Substitutions in a minibinder against a putative cysteine synthase

The target, a putative cysteine synthase from Sinorhizobium fredii: MLHTTVTQLIGQTPVMSIDVPGRNATLVLKIEKNNPGGSMKDRMARSMVIAALQDGRLPPGGTIVESSSGNTGTGLALAALEFGLRFIAVVDHHAAPDKIRMMRALGAEIRYVEGDFREDEVAVVERQRLAAQLGAQLPGALFMNQSDNPANPEGYTGLVDELVAQLPDGIDAFVGCVGTGGSMTGISQRLKRNNPAVRTIAVEPAGSIVFGKPGHPYYQSGTGTPAGDEVGKVLDYGCIDEGVQVTDTQAFETARYIARRKGLLVGGSTGGAIYKALEFIGAGKLTGTVVTTVADGGEKYLGTIFDEEWMAKRRLLDPAIAAQLDGWLFGKARAA

The starting design, a helical minibinder of 116 residues: SPEELFRQAYKYLLMGRFEEALKRLEEVVKENPDHPRALYNIALVHFWQGNTEKSIETFERAIEVDPSNVLYWAWLAFLLYRTGRPEEARKVLEEGLQRFPESERLKELLEYLKKE

The site centered on the target helix running from R46 to Q54, flanked by a loop containing P59, P60 and G61, by F83 and G84, and by a helix bearing E154 to D161. Binder Y10, L14 and M15, in helix 1, lay against the two target helices, while binder R17 formed a salt bridge with target D161. From binder helix 3, Y40 and N41 hydrogen-bonded to the target's L53 backbone and Q54, respectively, and W48 covered target I50, L53 and F83. Binder A74, W75 and F78, in helix 5, gathered around target P60. All structures and binding effects here are model predictions, and experiments might show something different.

The first mutant, G16->W/Y40->L, showed a large decrease in predicted affinity. Binder G16, in a loop, had only grazed target R46, whereas tryptophan spread over target T7, Q8, R46 and I50. Leucine at binder position 40 could not make the tyrosine's hydrogen bond to the target L53 backbone, and binder M15 lost its backbone hydrogen bond to target R46. These losses may have outweighed the added packing, though neither substitution was tested alone. The starting design remained the parent sequence.

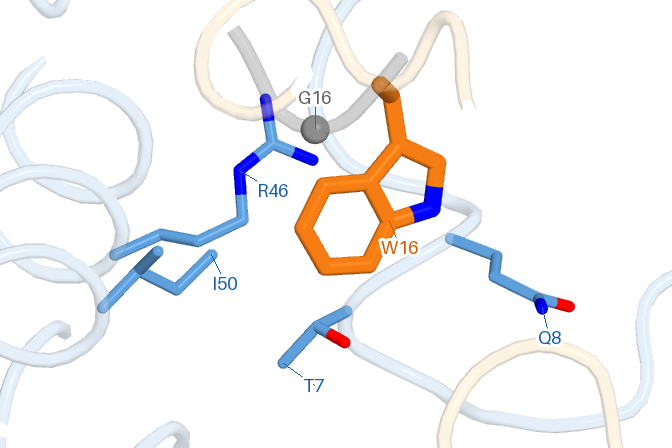
Binder G16->W beside target T7, Q8, R46 and I50, with the old side chain in gray, the new one in orange and target residues in blue. Throughout, dashed lines are the polar contacts of just the one model drawn; the discussion ignores those that don't recur across predictions.

With F47->Y/Y112->R, predicted affinity increased slightly, and both substitutions were carried forward. Neither phenylalanine nor tyrosine at position 47, in binder helix 3, held a lasting contact with the target. In binder helix 7, R112 hydrogen-bonded to the backbone of target G61, where Y112 had found no partner. Arginine's long side chain is well suited to reaching a loop carbonyl, which could account for the small gain.

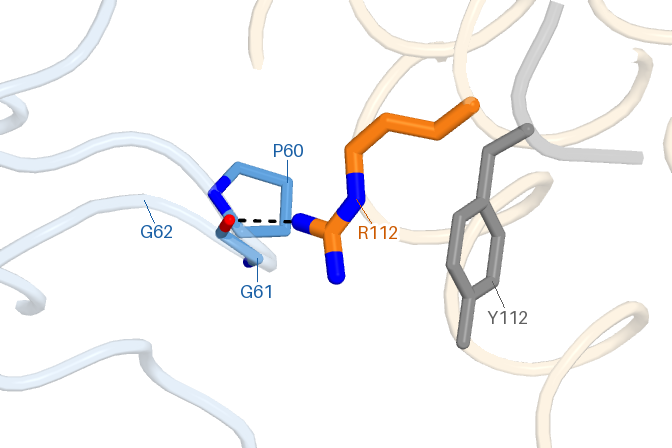
Binder Y112->R with target P60, G61 and G62.

Y47->W, made alone, increased predicted affinity and entered the parent sequence. Unlike the tyrosine, the tryptophan rested against target F83, and binder R105 also gained a hydrogen bond to the target P60 backbone. The larger ring probably helped by extending the nonpolar contact around target F83.

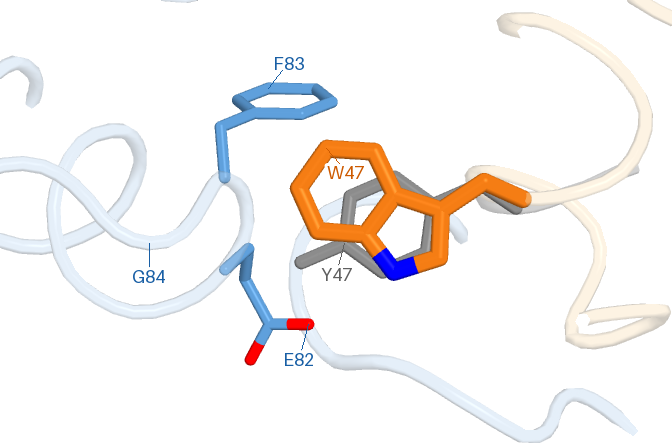
Binder Y47->W with target E82, F83 and G84.

Predicted affinity decreased slightly for W47->F/L71->R, which was set aside. Binder F47 still met target F83. In binder helix 5, L71 had touched target G56 and P59; arginine kept the former, left the latter and hydrogen-bonded to the target D55 backbone. Hydrogen bonds also appeared elsewhere, but binder L14 lost its packing against target I50, and binder Y40 its packing against target Q54. The polar gains may not quite have repaid those losses.

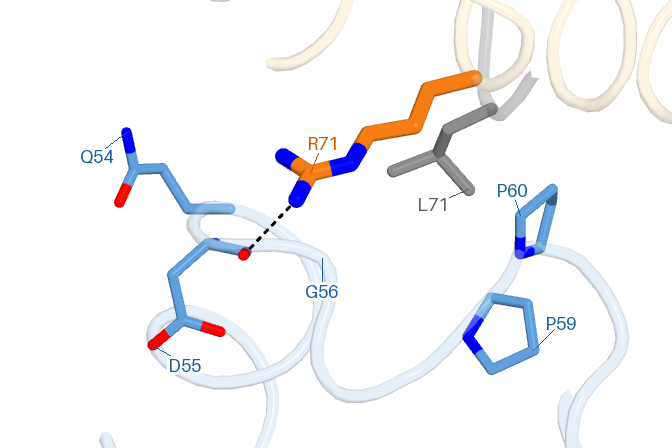
Binder L71->R with target Q54, D55, G56, P59 and P60.

The mutant F6->L/W47->F decreased predicted affinity, so the parent sequence stayed as it was. Position 6, in binder helix 1, made no stable target contact with either side chain, and binder F47 again reached target F83. Binder L71 lost touch with target P59, while binder N41 gained a hydrogen bond to target Q54. These shifts did not clearly explain the result or show which substitution caused it.

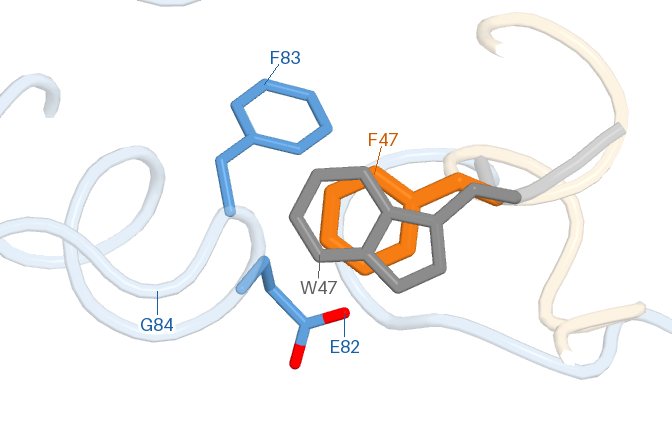
Binder W47->F with target E82, F83 and G84.

K11->R/W48->F brought an increase in predicted affinity and became the parent sequence. Binder F48 covered the same target residues as the tryptophan had: I50, L53 and F83. Along the same helix, binder Y40 and N41 gained hydrogen bonds to target Q54, and the binder Q49 backbone bonded to target T4, although binder L71 lost its packing against the target loop. The smaller ring may have let helix 3 settle more favorably. Binder K11 had lacked a steady contact, and R11 lay near the like charge of target R193, an unlikely source of benefit, but the two substitutions were not separated.

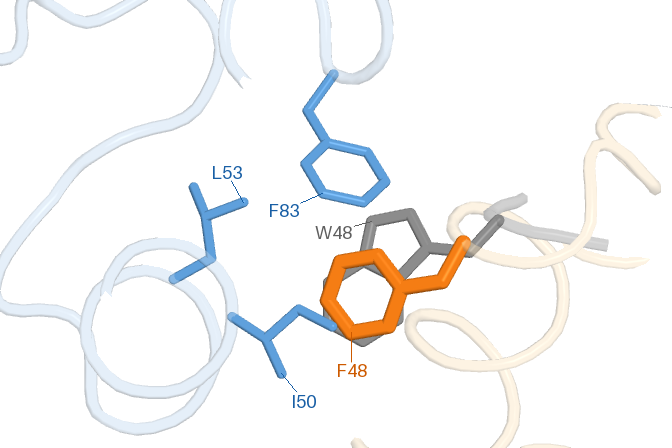
Binder W48->F with target I50, L53 and F83.

Q49->E/F78->W left predicted affinity about the same and was not kept. Binder position 49 bonded to target T4 through its backbone, which glutamate could do as readily as glutamine. Binder W78 lay on target P60, G61 and G84 just as phenylalanine had, suggesting that this proline and glycine surface accepted either aromatic face.

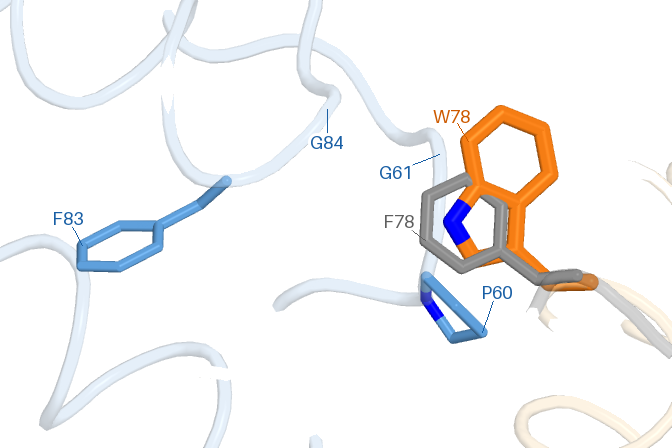
Binder F78->W with target P60, G61, F83 and G84.

For R11->A/W47->F/F48->W, predicted affinity decreased, and the parent sequence was retained. Alanine removed the binder's positive charge near target R193, and binder F47 stayed on target F83. Binder W48 contacted target I50 and F83 but no longer L53. This was consistent with phenylalanine fitting that hydrophobic patch better, although any of the three substitutions could have contributed.

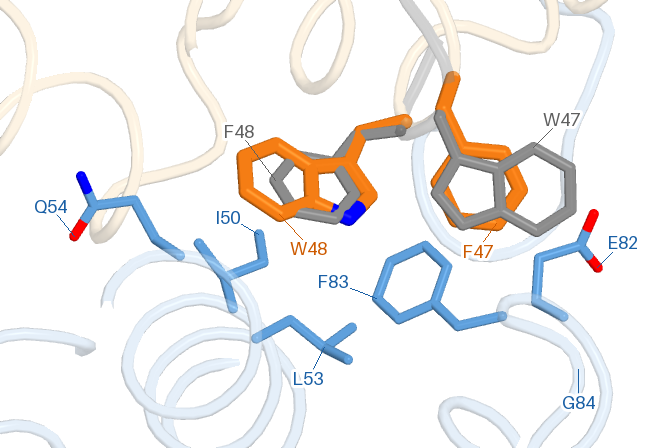
Binder F48->W and W47->F with target I50, L53, Q54, E82, F83 and G84.

Predicted affinity was essentially unchanged by L13->M/H46->Y/T52->D, and none of these was carried forward. Binder residue 13 only brushed target I50 and Q54 as either leucine or methionine, and binder positions 46 and 52 had no persistent target contact before or after. Their marginal part in the interface probably explained the tolerance.

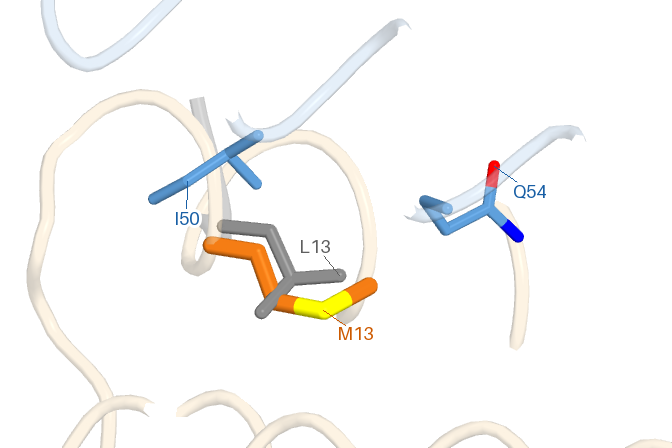
Binder L13->M with target I50 and Q54.

A decrease in predicted affinity followed L14->H/M15->L, which was dropped. Binder L14 had nestled among target S47, I50, A51, A151 and E154. Histidine added hydrogen bonds to target Q54 and E154 but gave up S47 and A151. At binder position 15, leucine preserved the backbone hydrogen bond to target R46, yet lay on target G155 instead of T157 and G158. Binder R11 gained bonds to target T157 and D161 while approaching the positive target R190. A polar ring in a largely nonpolar niche, or a branched side chain without methionine's reach, may have cost more than the new bonds returned.

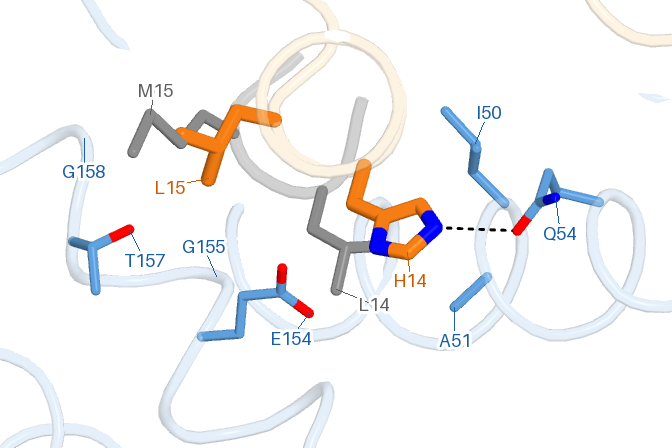
Binder L14->H and M15->L with target I50, A51, Q54, E154, G155, T157 and G158.

R7->E/M15->R/F78->W made little difference to predicted affinity, and the parent sequence stood. Binder position 7 engaged nothing steadily on the target, and binder W78 repeated the phenylalanine's contacts. Binder R15 kept the backbone bond to target R46 and, being long and unbranched like methionine, still lay along target T157 and G158. It added a salt bridge with target D161 but came close to target R190, so attraction and repulsion may have cancelled.

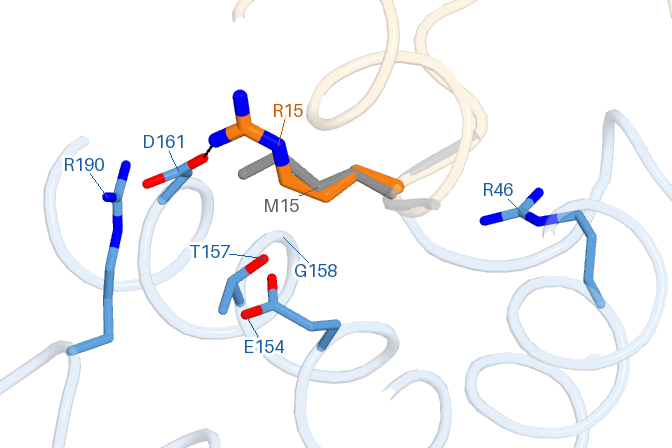
Binder M15->R with target R46, E154, T157, G158, D161 and R190.

With W47->F/A74->L, predicted affinity increased slightly, and this mutant became the parent sequence. Binder F47 maintained the contact with target F83, and binder L74 sat against target P60 as alanine had. Binder R105 gained a hydrogen bond to the target R57 backbone. Because the earlier mutants containing W47->F had all decreased predicted affinity, fuller coverage of the proline ring by leucine seemed the likelier cause, though A74->L was never tested alone.

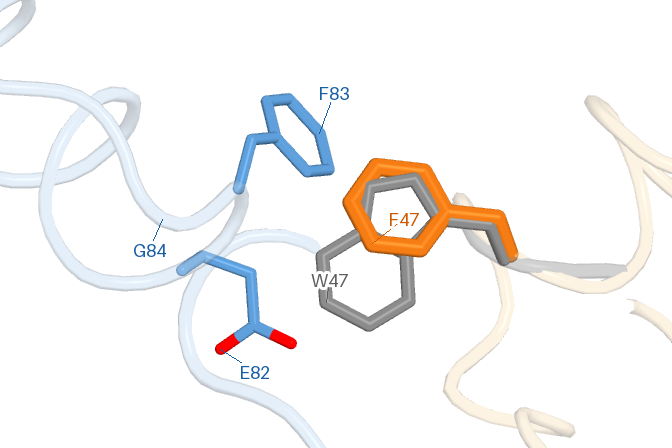
Binder W47->F with target E82, F83 and G84.

The mutant R11->K/F48->W/L74->V decreased predicted affinity and was discarded. In this parent sequence binder R11 formed a salt bridge with target E154, and lysine did likewise. Binder W48 and V74 also kept their predecessors' partners. The losses lay elsewhere: binder L14 left target S47, binder F47 left target F83, and binder R82 lost its hydrogen bond to the target E82 backbone. A bulkier ring at 48 or a shorter side chain at 74 may have changed how the binder sat.

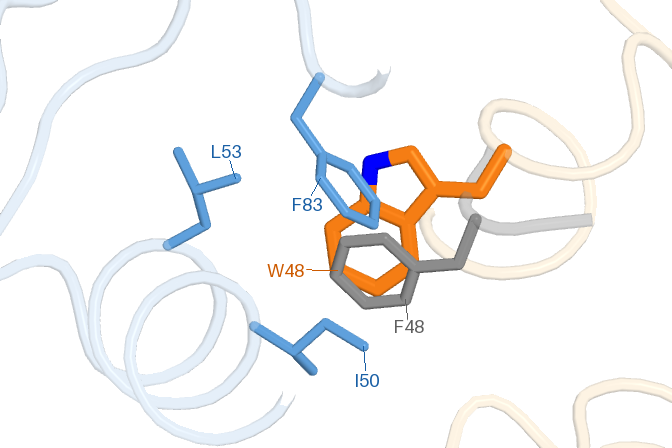
Binder F48->W with target I50, L53 and F83.

Predicted affinity held roughly steady for N41->D/R82->H, which was not adopted. Binder D41 hydrogen-bonded to target Q54 as asparagine had, both being able to accept a bond from its amide. Histidine at binder position 82 lost the arginine's bond to the target E82 backbone. Either that bond mattered little, or new contacts, such as binder E108 against target P139, made up for it.

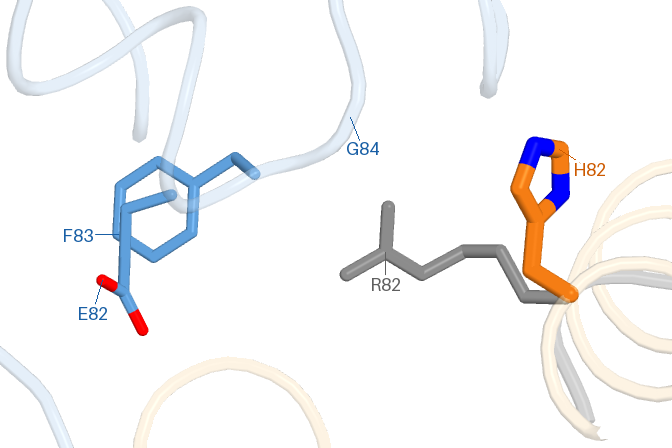
Binder R82->H with target E82, F83 and G84.

R112->Q produced no appreciable change in predicted affinity, leaving the parent sequence in place. By this stage binder R112 only skimmed target G61, and glutamine made no lasting contact. The arginine therefore appeared to contribute little in this background.

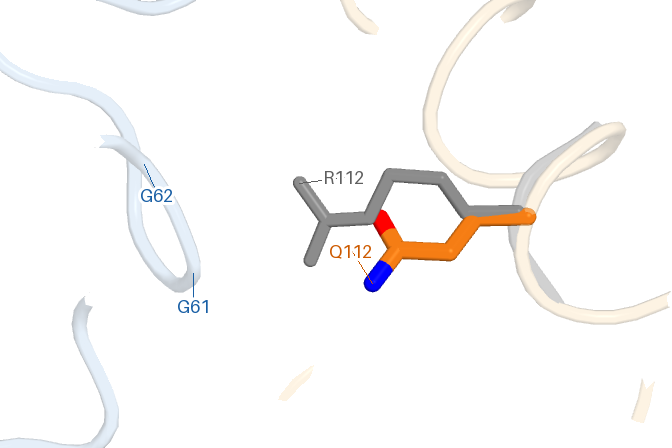
Binder R112->Q with target G61 and G62.

The best design overall came from the W47->F/A74->L mutant. It differed from the start by K11->R/W48->F/A74->L/Y112->R, position 47 having returned to phenylalanine. Its interface was modelled with confidence, and its increase in predicted affinity over the start was large.

Its sequence: SPEELFRQAYRYLLMGRFEEALKRLEEVVKENPDHPRALYNIALVHFFQGNTEKSIETFERAIEVDPSNVLYWLWLAFLLYRTGRPEEARKVLEEGLQRFPESERLKELLERLKKE

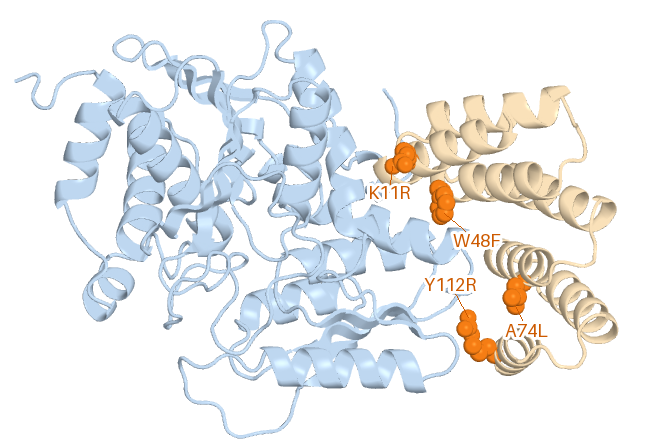
The whole final complex, with the target in pale blue, the binder in pale orange and side chains that differ from the start as orange spheres.

Against this target, the predictions favored closely fitted hydrophobic side chains bordered by hydrogen bonds. Target I50, L53 and F83 appeared better served by phenylalanine than tryptophan at binder position 48, although that comparison always included other substitutions. At binder position 47, either ring could reach target F83, while tyrosine did not. Around target P60, the favored binder residues were L74, W75 and an aromatic at 78. Binder helix 1 did best with leucine at 14 and a long, unbranched side chain at 15, its backbone bonded to target R46. The polar border included binder Y40 and N41 at target L53 and Q54, binder R11 and R17 at target E154 and D161, and binder R105 at the target loop backbone, though R17, W75 and R105 were never varied. Binder positions 7, 13, 46, 49, 52, 82 and 112 tolerated the substitutions tried. With the caution that each came from a combined mutant, the predictions argued against tryptophan at binder positions 16 and 48, against losing the hydrogen-bonding tyrosine at 40, and against trading packing at 14 and 15 for extra polar contacts.